# Side-chain replacements in a minibinder against a HIRAN domain-containing protein

The site on this target, a HIRAN domain-containing protein from Eubacteriales, posed a problem of mixed chemistry. Its loops exposed aromatic and other nonpolar side chains, while the strands beside them were rich in lysine, with glutamates close by. A 90-residue minibinder therefore had to fit a surface on which greasy patches lay among charges of both signs.

Target sequence: MKETFVTVTGFKHYYGKNIFAVGSLIKCVKEPDNTYDSEAIRCEYFPLKKVGYIANSVNTVANGTSSTGRIYDSVKRKFYVRVMFATYSHIICKIVENTEEVRKEYLKQGEKFVEKEFD

Starting binder sequence: NEDDEDDPDDEPAQVVDYFKFLRKAIKRGGMSEAVVEEFMEELRRLIRKFKRKRKAGILTPEEKEVLKEAKRFLKKLKKIAKKLAKERAQ

Folding the sequences together gives this model.
């Protein structure tokens, strides 16, 4: 089966690269009302509601990954990706099945994140 | 816009976890203007959602408490945003 990969960008404006540990789940949400890009897809890391965006330009989309424009009609309004690896300049994620198990994992990840920040 | 759809992240328990994180972030300080604006945008979204539920007569007691707390956090963040904008202008 074909694997679909995407690039996360814009994270320097928010919480930086360190939250994108390999294996982490990232929630993706379409932003059709985005005035800069009607195909914008926002990245969330519970409880953080904006940690970056899925790349949609030739300058930000890493080789071998798909732009939001290419995947837009094939993904739901809300879906998940998993961090596969990071380079100095790119966070590379794989689109994962939108299952109850993935959603539970994502929320559990967020609970652990909140607990860690309190300590 | 789909803000009114059932979203597990908007359940009171999940919003309380969001507030726990936000309270810690405010205490720690050092948030960028972009981060503060993101918190404010999310609080406005939640307030709008729960105000619509209140107008429709379907706001639960738990959601009422969450709505009150969201308004308090938004007020705090507005003060922080003003301080950061003033510091940037200097």
């Amino acid at each position: 089966m074909k694997e679909t990969f995407v690039t996360v960008t814009g994270f320097k404006h928010y919480y930086g690269k360190n939250i994108f540990a390999v294996g982490s789940l990232i929630k993706c949400v379409k932003e059709p009302d985005n005035t800069y890009d009607s195909e914008a897809i926002r990245c969330e890391y519970f409880p953080l509601k904006k940690v970056g965006y899925i790349a949609n330009s030739v300058n930000t989309v890493a080789n071998g990954t798909s732009s939001t424009g290419r995947i837009y009609d094939s993904v739901k309004r809300k879906f998940y990706v998993r961090v596969m690896f990071a380079t100095y300049s790119h966070i590379i994620c794989k689109i994962v099945e939108n299952t109850e198990e993935v959603r539970k994992e994502y929320l559990k990840q967020g609970e652990k994140f909140v607990e860690k920040e309190f300590d | 816009n789909e803000d009114d759809e059932d979203d597990p992240d908007d359940e009171p328990a999940q919003v309380v976890d969001y507030f726990k994180f936000l309270r810690k972030a405010i205490k720690r300080g050092g948030m960028s203007e972009a981060v503060v604006e993101e918190f404010m945008e999310e609080l406005r979204r939640l307030i709008r959602k729960f105000k619509r539920k209140r107008k429709a007569g379907i706001l639960t007691p738990e959601e009422k408490e969450v709505l009150k707390e969201a308004k308090r956090f938004l007020k705090k963040l507005k003060k922080i945003a003003k301080k950061l904008a003033k510091e940037r202008a200097q």

All structures and binding outcomes here were computed, and none was measured in an experiment. Each variant was made from the working design, meaning the best-ranked sequence up to that point, and was compared with it.

1. With Arg45Gln, in the binder's second helix, affinity for the target was predicted to decrease. Arg45 sat close to target Lys49, so a neutral glutamine might have been expected to relieve repulsion between like charges. The variant could not be placed reliably on the target, however, and the contacts did not explain the loss. Arg45 was kept.

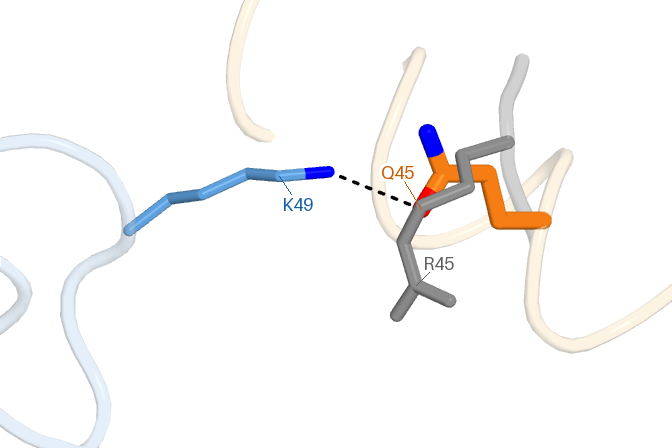
Arg45Gln beside target Lys49, with the old side chain in gray, the new one in orange and the target residue in blue. Dashes in these pictures mark polar contacts in a single prediction; the text follows the consensus of the predictions, so the two can differ.

2. With Asn1His included, the binder was expected to track the working design closely. The first residue lay at the tip of the binder's N-terminal loop, where neither asparagine nor histidine made lasting contact with the target. The imidazole ring probably had nothing to engage, and the replacement was not carried forward.

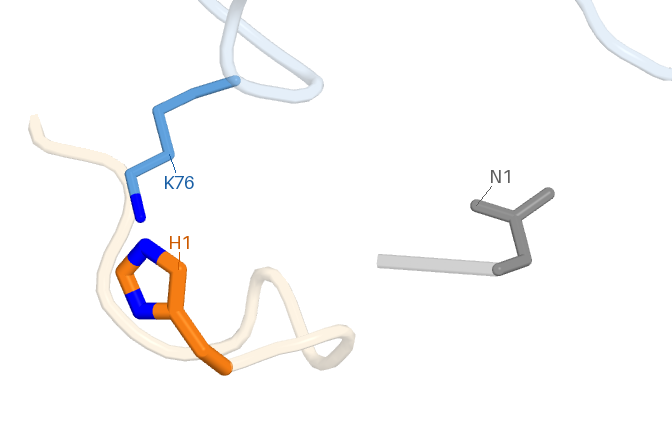
Asn1His with target Lys76, showing the old binder laid onto the new pose.

3. The next variant carried Val35Trp, in the second helix. Modelled binding was diminished by it. Val35 had rested against target Tyr15, whereas the tryptophan variant gave no dependable bound arrangement. A plausible reading was that a space suited to a compact, branched side chain could not take an indole ring without displacing the helix. Valine stayed.

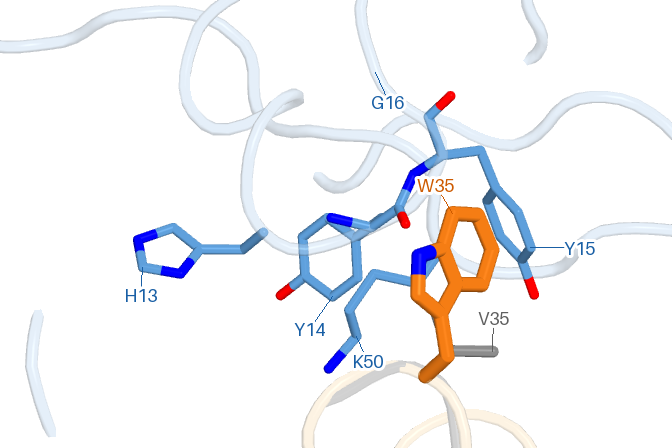
Val35Trp laid onto the earlier design's pose, with target His13, Tyr14, Tyr15, Gly16 and Lys50.

4. In the Glu38Asp variant, predicted recognition of the target was about the same. Glu38, on the second helix, lay along target Lys50 and formed a salt bridge with it. Aspartate kept the negative charge on a side chain one methylene shorter, but the variant's placement was too uncertain to show whether the bridge survived. This shortening brought no evident benefit, and the working design was left as it was.

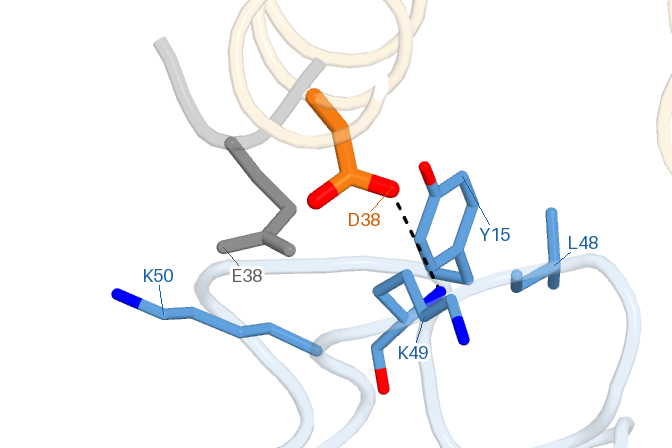
Glu38Asp with target Tyr15, Leu48, Lys49 and Lys50.

5. For binding to the target, Asp9Glu was predicted to be beneficial. In the binder's N-terminal loop, Asp9 had formed a salt bridge with target Lys27 and touched Phe46, while lying near the like charge of Glu44. Glutamate kept those neighbours, added a salt bridge to target Lys49 and reached target Leu107, which binder Pro8 now touched as well. The extra methylene probably let the carboxylate serve both lysines. Glu9 entered the working design.

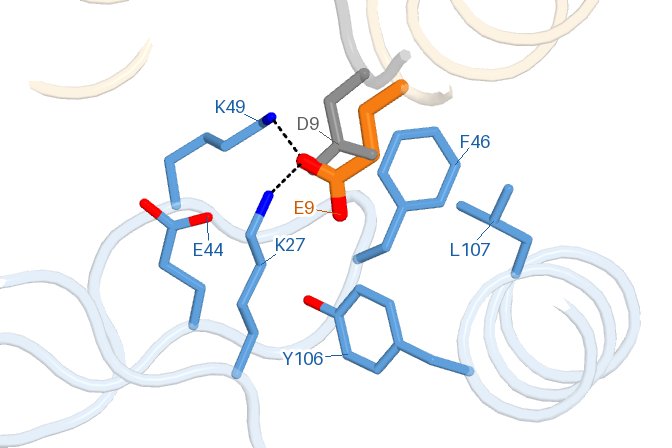
Asp9Glu among target Lys27, Glu44, Phe46, Lys49, Tyr106 and Leu107.

6. With Phe21Gly, in the first helix, affinity was expected to fall. The phenyl ring had covered a nonpolar patch formed by target Pro47, Leu48, Phe113 and Val114, and without it the binder had no well-defined position on the target. Glycine offers no side chain to bury and is also a poor helix former, so lost packing and a less stable helix could both have contributed. Phe21 was retained.

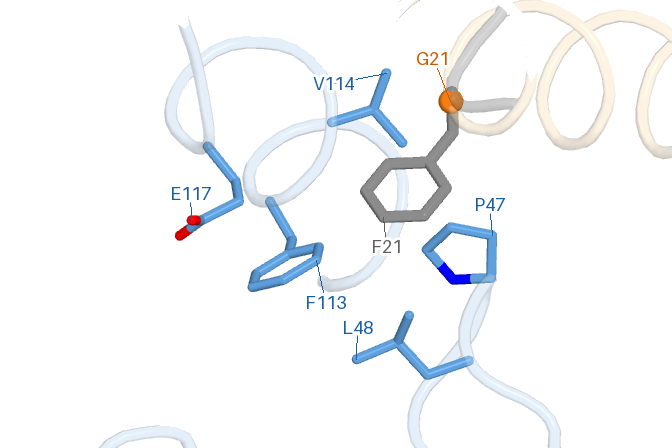
Phe21Gly laid onto the earlier design's pose, with target Pro47, Leu48, Phe113, Val114 and Glu117.

7. A binder carrying Gln14Tyr was predicted to keep pace with the working design. Gln14, on the first helix, touched target Leu107, and the larger tyrosine extended this contact to Phe46 and Glu111. Elsewhere, binder Tyr18 came against target Lys49, while binder Phe21 lost touch with target Val114. The gains and the loss may have offset each other, and tyrosine was not adopted.

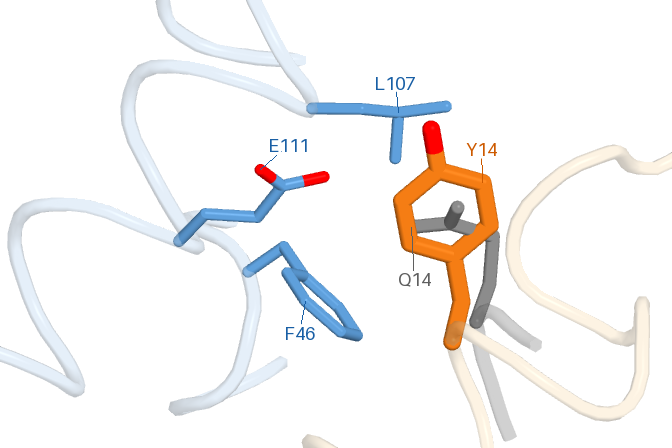
Gln14Tyr with target Phe46, Leu107 and Glu111.

8. Gln14Met was examined at the same position. Computed binding was essentially unaffected by it. The flexible, nonpolar methionine kept the contact with target Leu107 and added Phe46. Since glutamine, tyrosine and methionine all ranked alike, the position appeared tolerant, and touching more of the target there was not in itself an advantage. Gln14 remained.

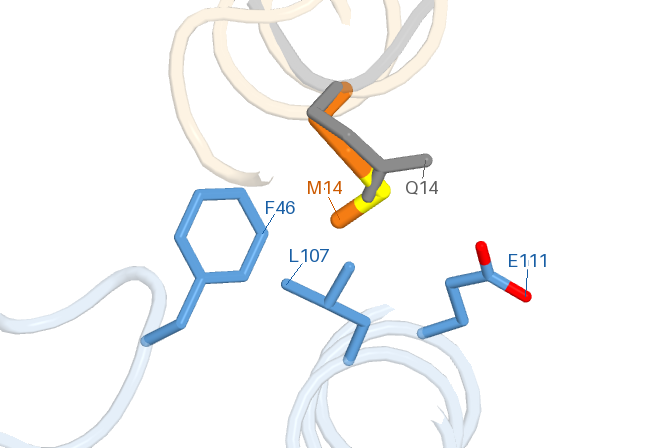
Gln14Met with target Phe46, Leu107 and Glu111.

9. In the Phe39Asn variant, predicted recognition of the target was better. Phe39, on the second helix, had only grazed target Tyr15, and asparagine made similarly faint contact with Tyr15 and Leu48. The clearer changes lay in the N-terminal loop, where binder Glu2 gained salt bridges to target Arg42 and Arg77, binder Glu5 paired with Arg77, and binder Glu9 lost its bridge to target Lys49. A small polar group may have suited this spot better than a bulky ring that buried little against the target, although the local contacts did not establish that. Asn39 was carried forward.

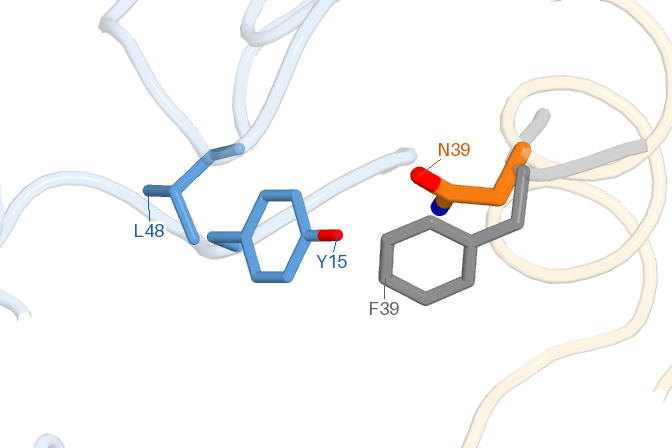
Phe39Asn with target Tyr15 and Leu48.

10. For modelled binding, Asp7Phe was detrimental. Asp7, in the N-terminal loop, had formed salt bridges with target Lys27 and Lys78. Phenylalanine lay against the same lysines but could not balance their charge. Binder Asp4 gained contact with Lys78, but the bridges from binder Glu2 to target Arg42 and from binder Glu5 to target Arg77 and Lys78 disappeared. Nonpolar contact was apparently a poor substitute for a carboxylate that helped hold the loop on this basic patch. Asp7 was kept.

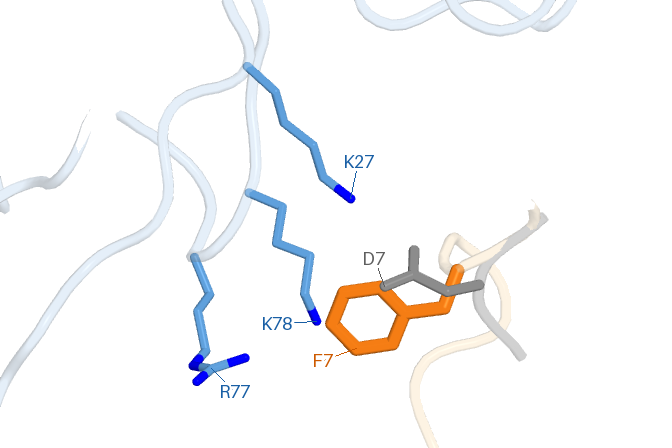
Asp7Phe with target Lys27, Arg77 and Lys78.

11. With Arg28Lys, in the first helix, affinity was predicted to stay put. Arg28 had formed a salt bridge with target Glu117, whereas the shorter lysine found no consistent partner despite its equal charge. The bridges from binder Glu2 to target Arg42 and from binder Glu5 to target Arg77 were also lost. These pairs probably contributed little, as is common for salt bridges exposed to water. The working design kept arginine.

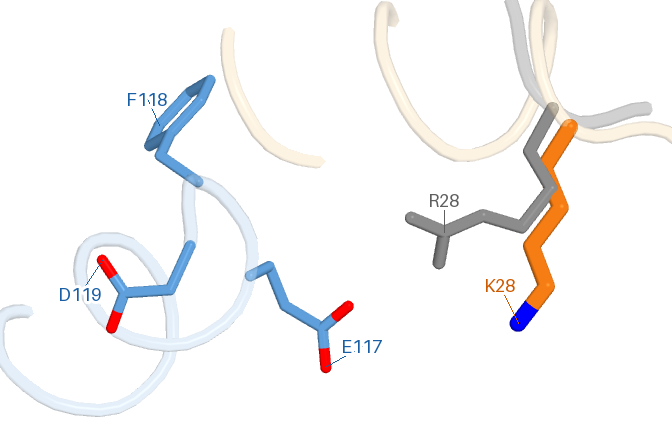
Arg28Lys with target Glu117, Phe118 and Asp119.

12. With the reversal Glu9Asp included, the binder was expected to perform much like the working design. Both acids paired with target Lys27, touched Phe46 and lay near Glu44, although binder Glu5 lost its bridge to target Lys78 in the variant. Glutamate's earlier advantage had come with contacts to target Lys49 and Leu107, which it was not making in this background. The value of its extra length therefore seemed to depend on what it could reach. Glu9 stayed in place.

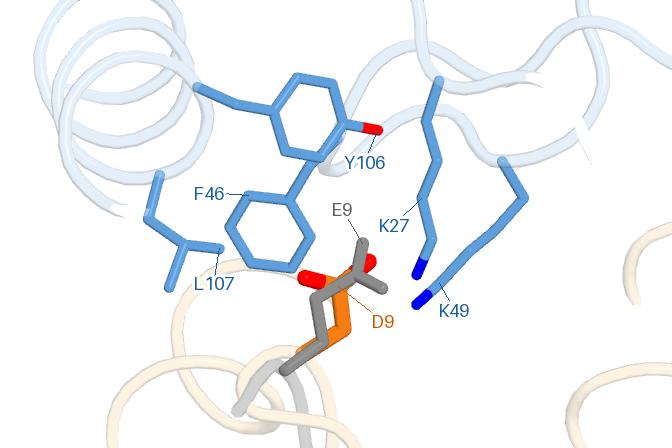
Glu9Asp with target Lys27, Phe46, Lys49, Tyr106 and Leu107.

13. Glu5Leu was examined in the N-terminal loop. Predicted binding was little changed by it. Glu5 had bridged to target Arg77 and Lys78, while leucine made no persistent contact, and binder Glu2 also lost its link to target Arg42. Set beside Asp7Phe, this suggested that the loop's acids were not equally important, and that the earlier penalty arose mainly at position 7 itself. Leucine was not taken up.

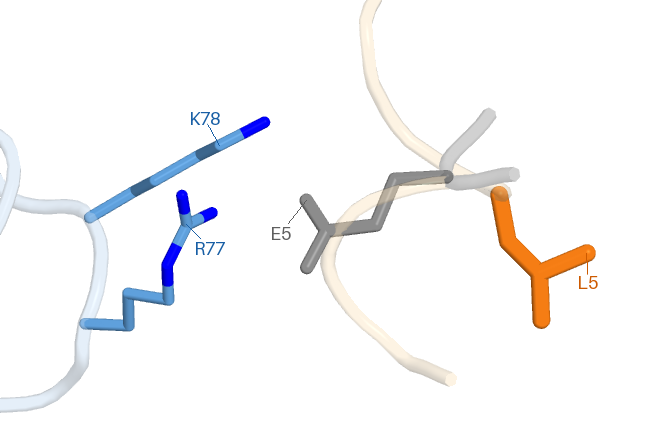
Glu5Leu with target Arg77 and Lys78.

14. In the Glu2Asp variant, modelled recognition of the target was intact. Glu2, near the start of the same loop, had paired with target Arg42 and Arg77 and lain against the latter. The shorter aspartate settled on no target residue, and binder Glu5 lost its bridges to target Arg77 and Lys78. Once more, ion pairs at the end of the chain appeared dispensable, perhaps because that segment was mobile. Glu2 was left in the working design.

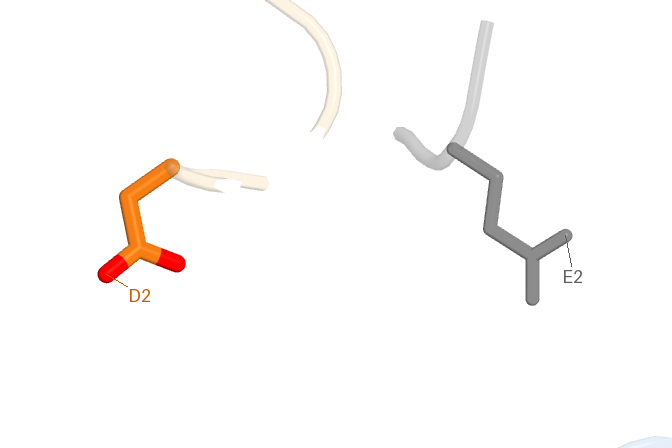
Glu2Asp with the old binder laid onto the new pose and no target residue near enough to be drawn.

15. For binding to the target, Glu38Ser was predicted to be highly beneficial. Serine gave up the salt bridge from the second helix to target Lys50 but still touched that residue. Binder Ala34 gained contact with target His13, binder Glu9 recovered its bridge to target Lys49, and binder Asp17 met target Val114 and no longer lay near the like charge of Glu111. The bridges from binder Glu2 to target Arg42 and from binder Glu5 to target Arg77 were lost. Aspartate had not helped here in an earlier background, so a still smaller, uncharged side chain may have been what allowed the helices to seat more closely. Ser38 joined the working design.

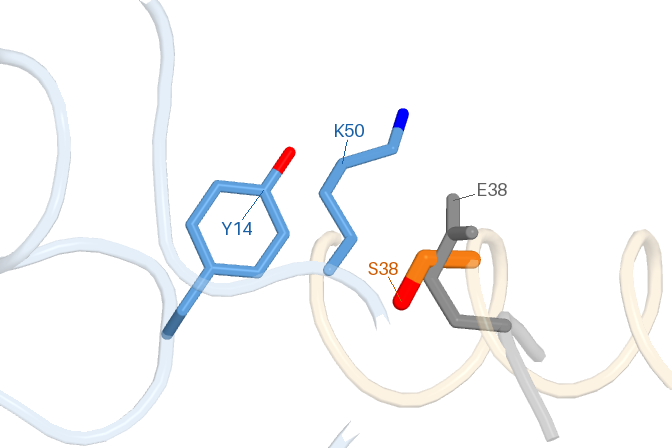
Glu38Ser with target Tyr14 and Lys50.

16. With the reversal Asn39Phe, affinity was predicted to decrease sharply. Alongside Ser38, Asn39 had formed a hydrogen bond to target Tyr15. The phenyl ring could not replace that bond and only brushed Tyr15, Pro47 and Leu48. Binder Gln14 and Asp17 lost contact with target Phe46, and binder Phe21 with target Tyr15. New contacts from binder Tyr18 to target Phe46 and Pro47, and a hydrogen bond from binder Ser38 to the backbone of target Lys50, evidently did not compensate. Asparagine was thus preferred in both backgrounds, probably for its smaller size and here for its hydrogen bond too, and it was kept.

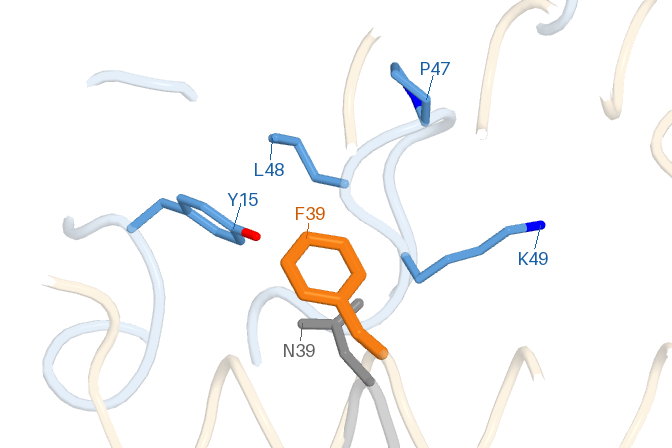
Asn39Phe with target Tyr15, Pro47, Leu48 and Lys49.

17. A binder carrying Ala34Met was expected to stay level with the working design. Ala34, early in the second helix, rested against target His13 and Tyr14, and methionine touched the same residues. Its added length found no new partner and may have extended toward solvent. Alanine was retained.

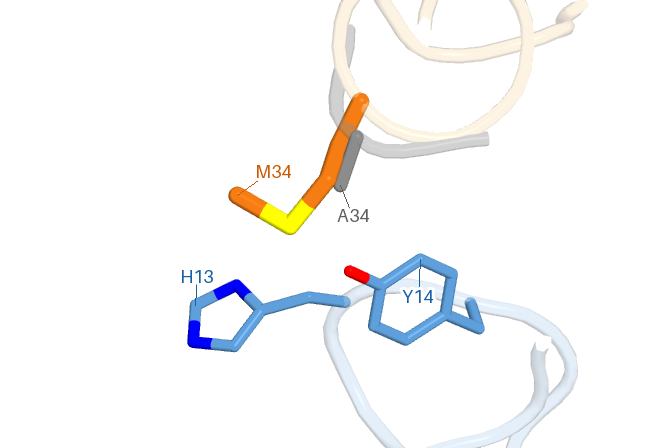
Ala34Met with target His13 and Tyr14.

The best design overall was variant 15, which combined Asp9Glu, Phe39Asn and Glu38Ser. Its predicted binding ranked far above that of the starting design, and its interface was modelled with confidence.

Final binder sequence: NEDDEDDPEDEPAQVVDYFKFLRKAIKRGGMSEAVVESNMEELRRLIRKFKRKRKAGILTPEEKEVLKEAKRFLKKLKKIAKKLAKERAQ

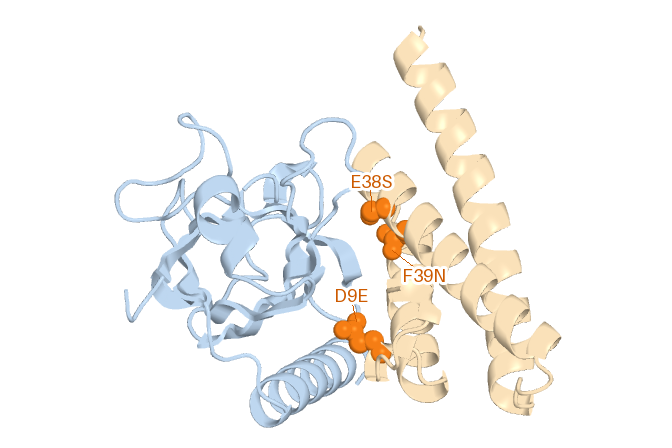
The whole final complex, with the target in pale blue, the binder in pale orange and the side chains that differ from the start as orange spheres.

Taken together, the predictions favored a binder with a nonpolar anchor, a helix face of small side chains and an acidic loop. The anchor was Phe21 on the first helix, whose aromatic ring lay against target Tyr15, Pro47 and Leu48 in the final complex. On the second helix, they favored compact Val35 against target Tyr14 and Tyr15, small neutral Ser38 beside target Lys50, and polar Asn39 hydrogen-bonded to target Tyr15. In the loop, they favored an acid at position 7 for target Lys27 and Lys78, and glutamate at position 9 when it could reach target Lys49 as well as Lys27. Binder Lys24 and Glu42 also formed salt bridges, with target Glu117 and Lys49 respectively, but no variant tested their contribution.

The predictions disfavored bulky aromatics at binder positions 35 and 39, glycine at 21 and phenylalanine at 7, as well as glutamine at 45 for reasons that remained unclear. Positions 1, 2, 5, 14, 28 and 34 were indifferent to the replacements tried. Matching every target lysine with an acid was not the favored strategy: a carboxylate suited the basic patch facing the loop, but beside target Lys50 a small uncharged side chain was predicted to serve far better.